Nanobody substitutions against an AraC-type domain

The target is the AraC-type arabinose-binding/dimerisation domain-containing protein from Amycolatopsis.

Target sequence: MRTTAHRHGPSETLPANIQEIAAAGDGAPGILWRLREEGRQLDANLVHLPAGERIGTHAEPDLDLLLVVVTGAGKLTTGDDTVDVGPGSLVWLAHGQARAIEAGPEGLSYLTVHRRRPGMRIGLR

Starting nanobody, numbered sequentially along its chain: QLQLVESGGGLVQAGGSMRLSCAASRNVYLDEVGWHRQAPGKQRELVAKIFLSSTNYADSVKGRFTISRDNTKNTVYLQMNSLKVEDTAVYYCAAESLSESDTYWGQGTQVTVSS

The predicted pose of the binder on its target:
């Protein structure tokens, strides 16, 4: 029996409820869901950071990124500025812009969306 | 774009130890990096993975294998202790990044555990 009851399962099925996926997680840091549609022009990832976990300063040299907080709260640092983020926070991160993110005491789950990286040769993969 | 090269495999007696290395062509701090293995006649299975402060292990290797990372060398390690004949397989390094959906794989390194 498949399973129309399989609502909180694998990250491959759309449409999906990212709030439900974030709530069902086991609390470990990682990618909870990833867009895997064939032929996609976008990539998207739902990321969980447990309490106090951080991703240190980094940048994507060639990808602009939208970040949306789904559950929890944390701090986002861009350059010298640090701001609090929580559910519904929408952040633009330009290519080359340095950023760091840190989960607060309840953890932080957020969705990122960016273009699928160009320049892949036909037949590589 | 990301290249992964495994090394450190070979022949070892049961009960012995071995350390595998996965050298990456760039920093993989923001990647989920894992070791997978494929034994003859079996499907490839996840053995261990590391992302940020978190590690995760297959039940069959818990307590015996340790995954770790040295970001200054762009290298992820698998320390395998108390090896069993059942651990015989080709071991592959794989990475998935926060910024890319595709999985990058190494070419694999053979581990053979003899009784």
């Amino acid at each position: 029996m498949r399973t129309t009851a399989h609502r909180h399962g694998p990250s491959e099925t759309l449409p999906a409820n990212i709030q439900e996926i974030a709530a069902a997680g086991d609390g470990a840091p990682g990618i909870l869901w990833r867009l895997r549609e064939e032929g996609r022009q976008l990539d998207a990832n739902l990321v969980h950071l447990p309490a106090g976990e951080r991703i240190g300063t980094h940048a994507e040299p060639d990808l602009d990124l939208l970040l949306v907080v789904v559950t929890g709260a944390g701090k986002l640092t861009t350059g010298d500025d640090t701001v609090d983020v929580g559910p519904g926070s929408l952040v633009w991160l330009a290519h080359g812009q340095a950023r760091a993110i840190e989960a607060g005491p309840e953890g932080l789950s957020y969705l990122t969306v960016h273009r699928r990286r160009p320049g892949m040769r036909i037949g590589l993969r | 774009q990301l290249q992964l090269v495994e090394s450190g495999g070979g022949l070892v007696q049961a009960g012995g130890s071995m350390r595998l290395s996965c050298a990456a062509s760039r920093n993989v701090y923001l990647d989920e990096v894992g070791w997978h293995r494929q034994a003859p006649g079996k499907q490839r299975e996840l053995v261990a993975k590391i992302f940020l402060s978190s590690t995760n292990y297959a039940d069959s290797v818990k307590g015996r294998f340790t995954i770790s990372r040295d970001n200054t060398k762009n290298t992820v390690y698998l320390q395998m202790n108390s090896l069993k004949v059942e651990d015989t397989a080709v071991y592959y390094c794989a990475a998935e990044s926060l910024s890319e959906s595709d999985t990058y794989w190494g070419q694999g390194t053979q581990v053979t555990v003899s009784s």

All structures and binding effects here are computed, and only experiments could confirm them.

1. Q: With the starting nanobody as the reference, what does p.Glu100Asp do in CDR3? A: Predicted binding is essentially unchanged. The shorter acid trades a salt bridge with target Arg117 for one with Arg34, and its backbone adds a hydrogen bond to target Asn45. Binder Ser99 loses its bond to target Glu60, so gains and losses may cancel. The reference stays.

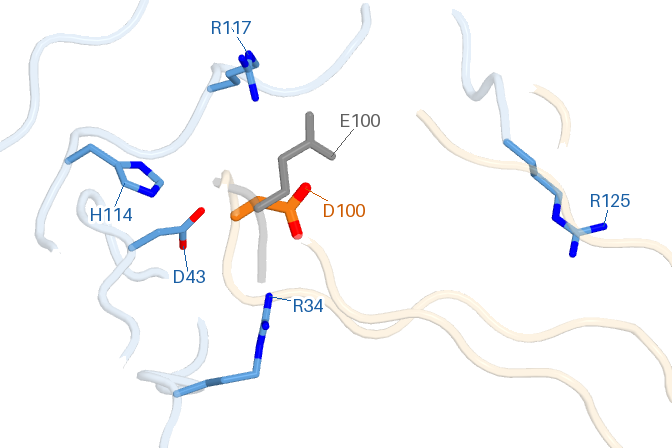
The p.Glu100Asp site, with the old side chain gray, the new one orange, and target residues including Arg34 and Arg117 blue. Throughout, dashed lines are the polar contacts of just the one model drawn; only those that persist from model to model count as bonds in the text.

2. Q: How does the binder respond to p.Ser97Asp, also in CDR3? A: Predicted affinity decreases. Ser97 hydrogen-bonds to target Arg34 through its backbone, so a nearby arginine need not mean that an acidic side chain fits. The candidate cannot be placed reliably on the target, leaving the cause uncertain, and it is set aside.

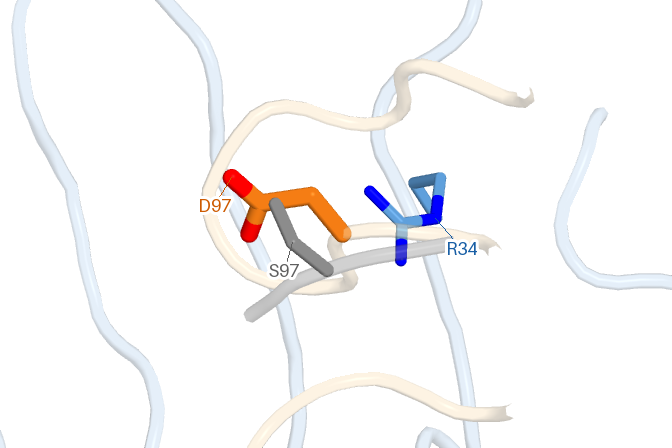
The p.Ser97Asp candidate laid onto the reference pose, beside target Arg34.

3. Q: What happens with p.Ser101Trp, further along that binder loop? A: It is predicted to be severely damaging and is dropped. Ser101 only grazes target Arg34, Arg36, Arg40 and Asp43. A bulky indole may fit poorly among these charged side chains, although there is no dependable model of the complex to show it.

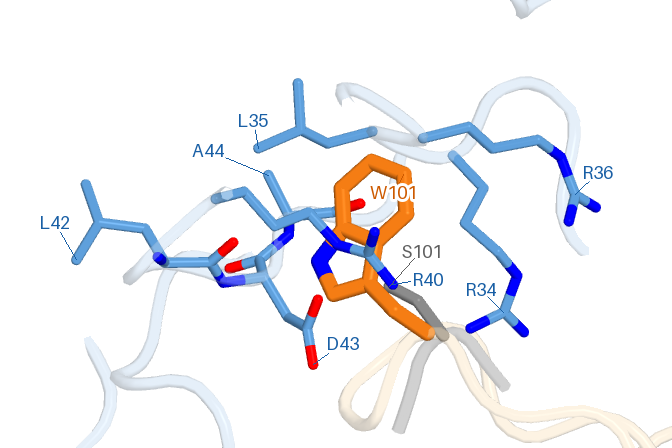
The p.Ser101Trp candidate overlaid on the reference pose, near target Arg34, Arg36, Arg40 and Asp43.

4. Q: How does p.Leu30Ile + p.Leu98Pro, spanning CDR1 and CDR3, compare? A: It is inferior by the score, so the reference holds. In a shifted pose, binder Ile30 keeps contact with target His58 and adds Ile55, while binder Pro98 gives up leucine's contacts with target Ile31 and Val47. Proline's rigidity may strain the loop, but neither substitution can be blamed individually.

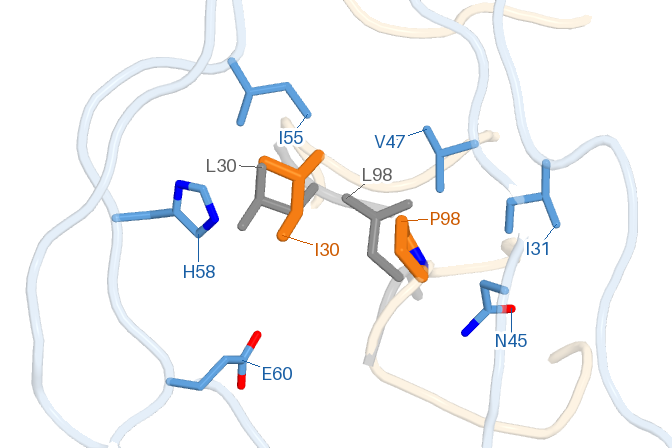
The p.Leu30Ile + p.Leu98Pro sites with target Ile31, Asn45, Val47, Ile55 and His58.

5. Q: Turning to CDR2, what follows from p.Phe51Gln? A: The modelled interaction gets much weaker, and phenylalanine stays. Its ring lies against target Pro29 and Gly30, a loop segment well suited to a flat, nonpolar face. Flexible, polar glutamine probably cannot replace that surface, though how this candidate would sit is unresolved.

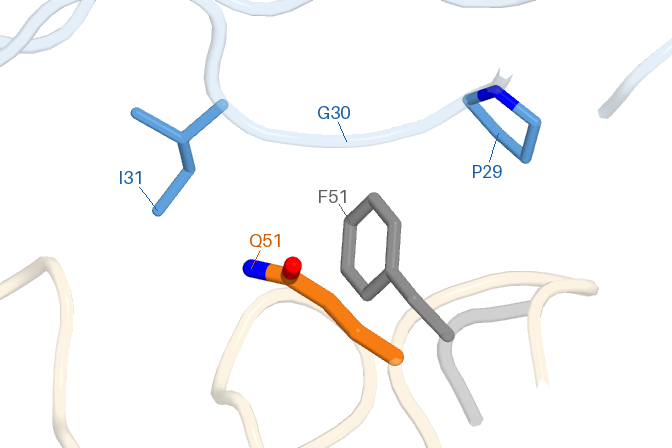
A view of p.Phe51Gln beside target Pro29, Gly30 and Ile31.

6. Q: And p.Glu32Trp, in CDR1? A: Predicted binding is sharply reduced, so the substitution is not kept. Binder Glu32 makes only glancing contact with target Gly30 and Ile31. No trustworthy arrangement emerges with tryptophan, and one possible reading is that there is too little room beside this target loop.

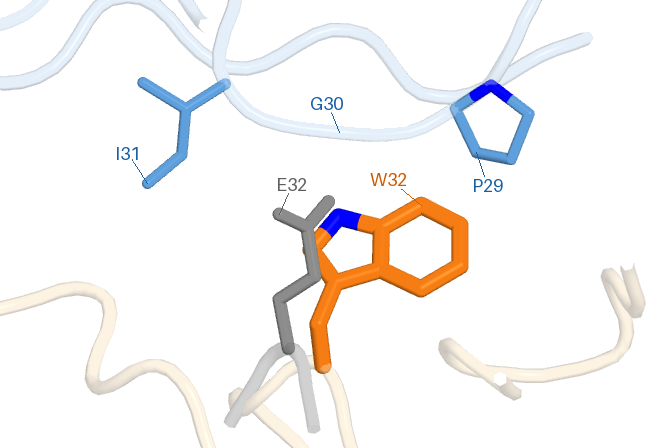
Target Pro29, Gly30 and Ile31 around the binder's p.Glu32Trp.

7. Q: What does the CDR3 pair p.Ser99Thr + p.Tyr104Arg do? A: It is predicted to be tolerated, without displacing the reference. The pose moves, and binder Thr99 keeps serine's hydrogen bond to target Glu60, adds one to Arg117 and rests against Leu63 and His114. Retaining a small hydroxyl side chain may explain the tolerance. Binder position 104 has no consistent target contact before or after.

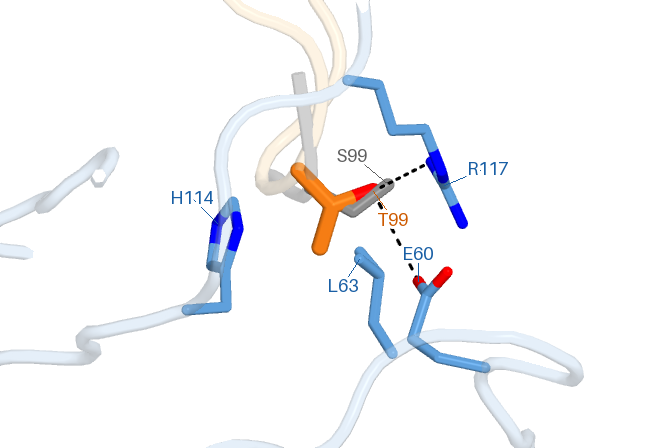
The p.Ser99Thr site among target Glu60, Leu63, His114 and Arg117.

8. Q: What about p.Ser99Arg at the same binder position? A: Predicted affinity decreases, and serine remains. Arginine replaces the hydrogen bond to target Glu60 with a salt bridge, but also brings positive charge close to target Arg117. The repulsion plausibly outweighs the attraction, since a new charge feels all its neighbours.

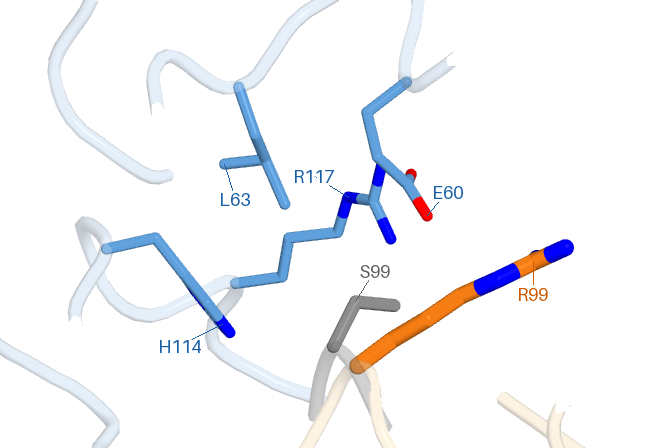
A close view of p.Ser99Arg with target Glu60, Leu63, His114 and Arg117.

9. Q: How does p.Asn56Tyr fare in CDR2? A: Predicted affinity increases greatly, and this candidate becomes the reference. Asparagine has no lasting target contact, whereas tyrosine lies against target Ala28 and Pro29. As the pose adjusts, binder Lys49 engages target Pro29 and binder Ser54 reaches target Pro50. This broader hold apparently outweighs losing binder Leu30's contact with target His58 and binder Glu100's salt bridge to target Arg117.

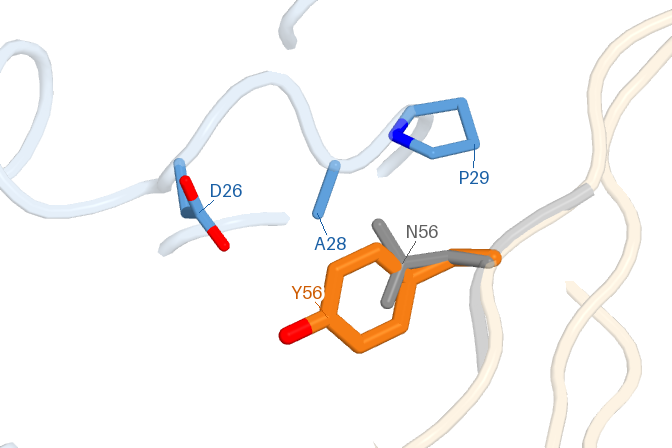
The p.Asn56Tyr site near target Asp26, Ala28 and Pro29, with the old binder laid onto the new pose.

10. Q: With Tyr56 in the binder, what comes of p.Leu52Met + p.Ser53Tyr in CDR2? A: The pair is predicted to be damaging and is not adopted. Methionine keeps leucine's contacts with target Glu53 and Ile55. Binder Tyr53 retains the backbone hydrogen bond to target Glu53 but loses the one made by serine's side chain. That loss is a likely cause, though it is not tested alone.

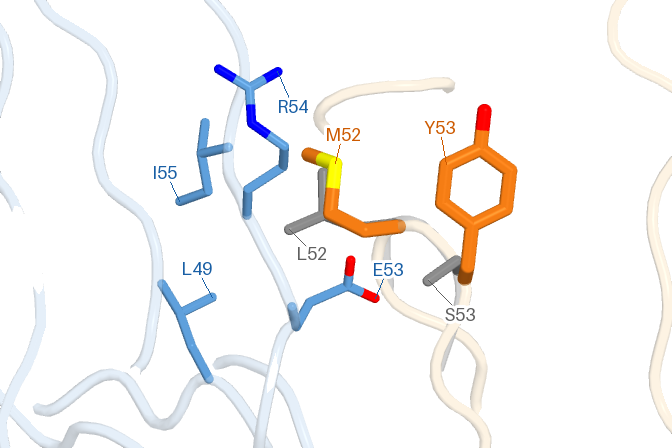
The p.Leu52Met + p.Ser53Tyr sites beside target Leu49, Glu53, Arg54 and Ile55.

11. Q: Back in CDR3, what is the effect of p.Ser101Tyr? A: The modelled interaction gets weaker, leaving the reference in place. Binder Ser101 now hydrogen-bonds to target Asp43 and Arg116. Tyrosine instead leans on target Arg34, Arg40 and Asp43 and bonds to the backbone of Ala44, in an altered pose. Together with the tryptophan result, this suggests that a small polar residue suits the site better than a ring.

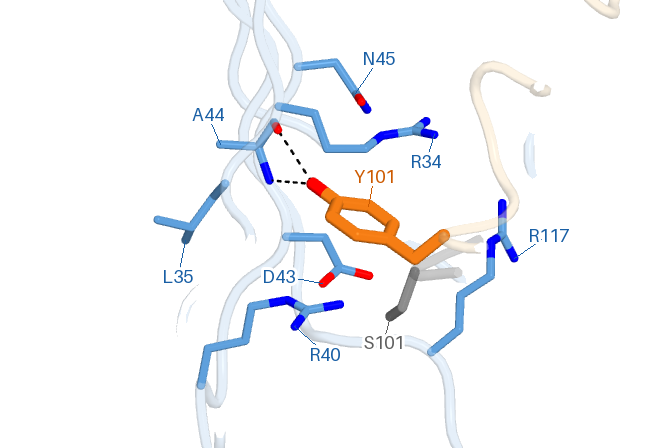
The p.Ser101Tyr site with target Arg34, Arg40, Asp43 and Ala44.

12. Q: Where does p.Tyr56Ile in CDR2 stand? A: It is inferior by the score, and tyrosine is retained. Isoleucine touches target Pro29 but not Ala28, and the binder resettles. Its Leu30 regains target His58, but its Lys49 and Ser54 lose target Pro29 and Pro50, respectively. The ring's shape and reach seem to matter beyond hydrophobicity alone.

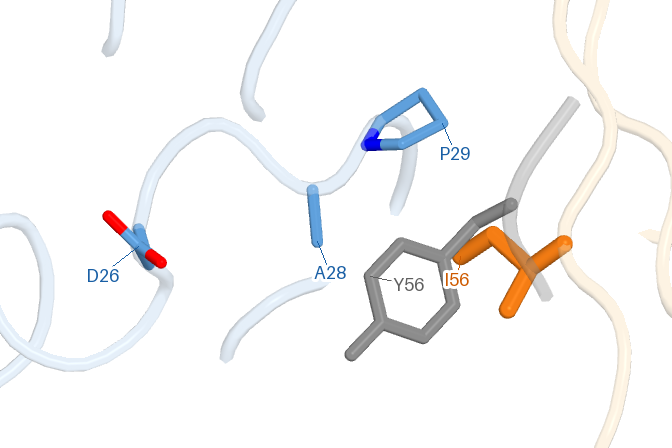
Target Asp26, Ala28 and Pro29 alongside the binder's p.Tyr56Ile.

13. Q: What does p.Glu32Thr do in CDR1? A: It is predicted to be advantageous and joins the reference. Threonine preserves the hydrogen bond that glutamate now makes to the backbone of target Ile31, and also fits against Gly30. Binder Lys49 gains contacts with target Ala28 and Ile31, and binder Phe51 with target Ile55. A short polar side chain may let the surfaces meet more closely.

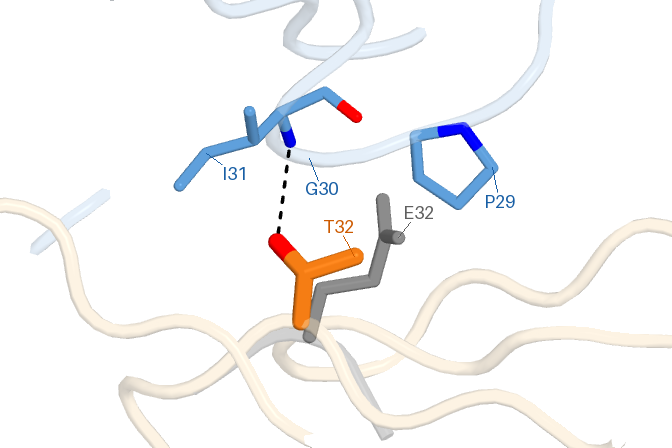
A view of p.Glu32Thr with target Pro29, Gly30 and Ile31.

14. Q: How does CDR3 take p.Glu96Val + p.Ser97His? A: Predicted binding is about the same, and the reference stands. Valine forfeits salt bridges with target Arg34 and Arg36 but sits against Ile31 and Arg34. Histidine loses serine's backbone bond to target Arg34. New contacts elsewhere, including a hydrogen bond from binder Ser99 to target Glu60, may compensate.

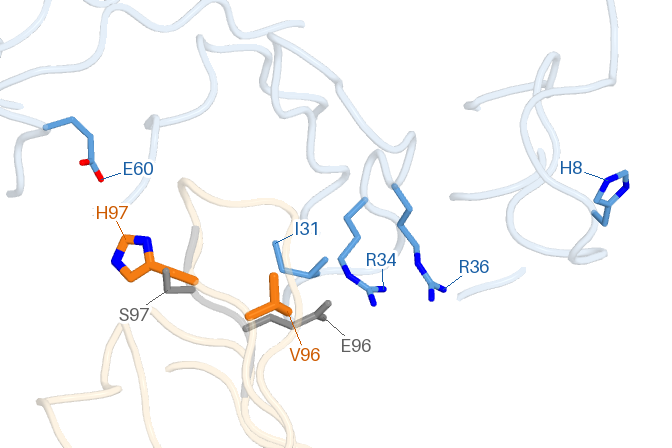
The p.Glu96Val + p.Ser97His sites with target Ile31, Arg34, Arg36 and Glu60.

15. Q: What results from p.Leu52Met + p.Leu98Val, across CDR2 and CDR3? A: Predicted binding is improved, and both substitutions enter the reference. Methionine adds target Arg54 to the contacts with Glu53 and Ile55. Valine leaves target Ile31 and Val47 and rests on Asn45, keeping a backbone bond to His114. Binder Leu30 recovers target His58, and binder Ser99 bonds through its backbone to target Arg117. The loops may seat better, but the credit cannot be divided.

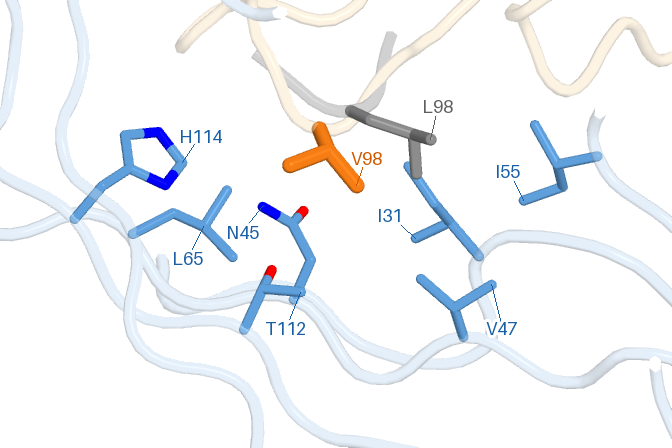
The p.Leu98Val site among target Ile31, Asn45, Val47 and His114.

16. Q: Returning to CDR1, what happens with p.Thr32Leu? A: Predicted affinity decreases steeply, so threonine stays. Leucine is larger and has no hydroxyl, so it probably disturbs both the fit against target Gly30 and the hydrogen bond to the Ile31 backbone. The modelled complex is too uncertain to verify this.

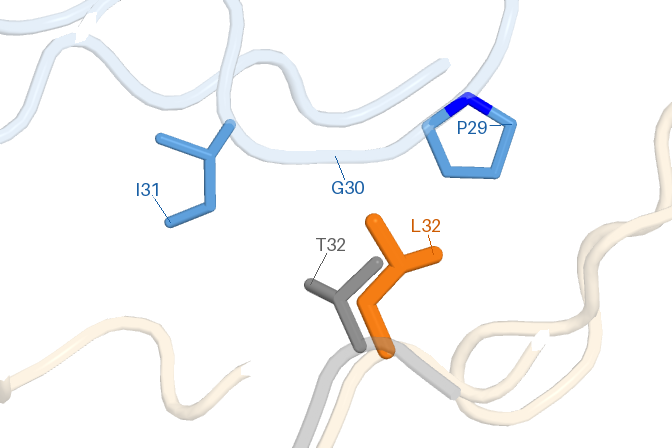
A close view of p.Thr32Leu beside target Pro29, Gly30 and Ile31.

17. Q: How does p.Leu30Gly + p.Tyr56Lys, in CDR1 and CDR2, fare? A: It is predicted to be highly damaging and is discarded. Glycine removes the side chain that meets target His58, while lysine replaces the ring on target Ala28 with a flexible, charged chain. Either could matter, and without a credible bound structure the explanation remains tentative.

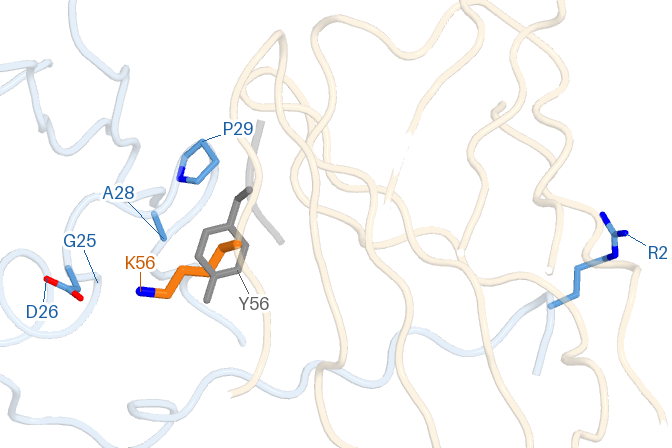
The p.Tyr56Lys site near target Asp26, Ala28 and Pro29.

The best design overall is candidate 15, which carries p.Glu32Thr + p.Leu52Met + p.Asn56Tyr + p.Leu98Val. It is far superior to the start by the score, and its interface is modelled with confidence.

Its sequence: QLQLVESGGGLVQAGGSMRLSCAASRNVYLDTVGWHRQAPGKQRELVAKIFMSSTYYADSVKGRFTISRDNTKNTVYLQMNSLKVEDTAVYYCAAESVSESDTYWGQGTQVTVSS

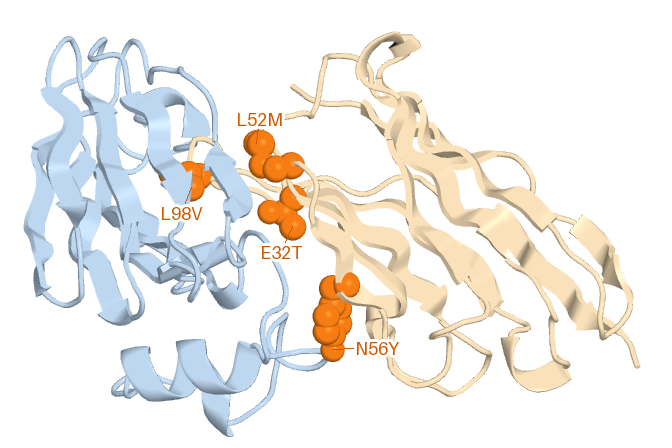
The whole final complex, with the target pale blue, the binder pale orange and side chains that differ from the start as orange spheres.

What, then, does this target want from a binder? The predictions favor a close fit around the target loop from Ala28 to Ile31. That means aromatic rings at binder positions 51 and 56, with binder Lys49 and a small, polar Thr32 hydrogen-bonding to the loop's backbone. On the target strand from Glu53 to Ile55, they favor a nonpolar side chain at binder position 52, beside serines at 53 and 54 that bond to target Glu53. Binder Met52 shows a predicted benefit only in company with Val98.

In CDR3, much of the modelled hold comes from backbone hydrogen bonds to target Arg34, His114 and Arg117. Small hydroxyl side chains are favored at binder positions 99 and 101, either acid serves at 100, and the charge at 96 appears replaceable, at least alongside His97.

The predictions argue against tryptophan or leucine at binder position 32, removing the rings at 51 or 56, aspartate at 97, arginine at 99 and large aromatics at 101. Tyrosine at 53, proline at 98 and glycine at 30 are also suspect, though each appears only in a pair.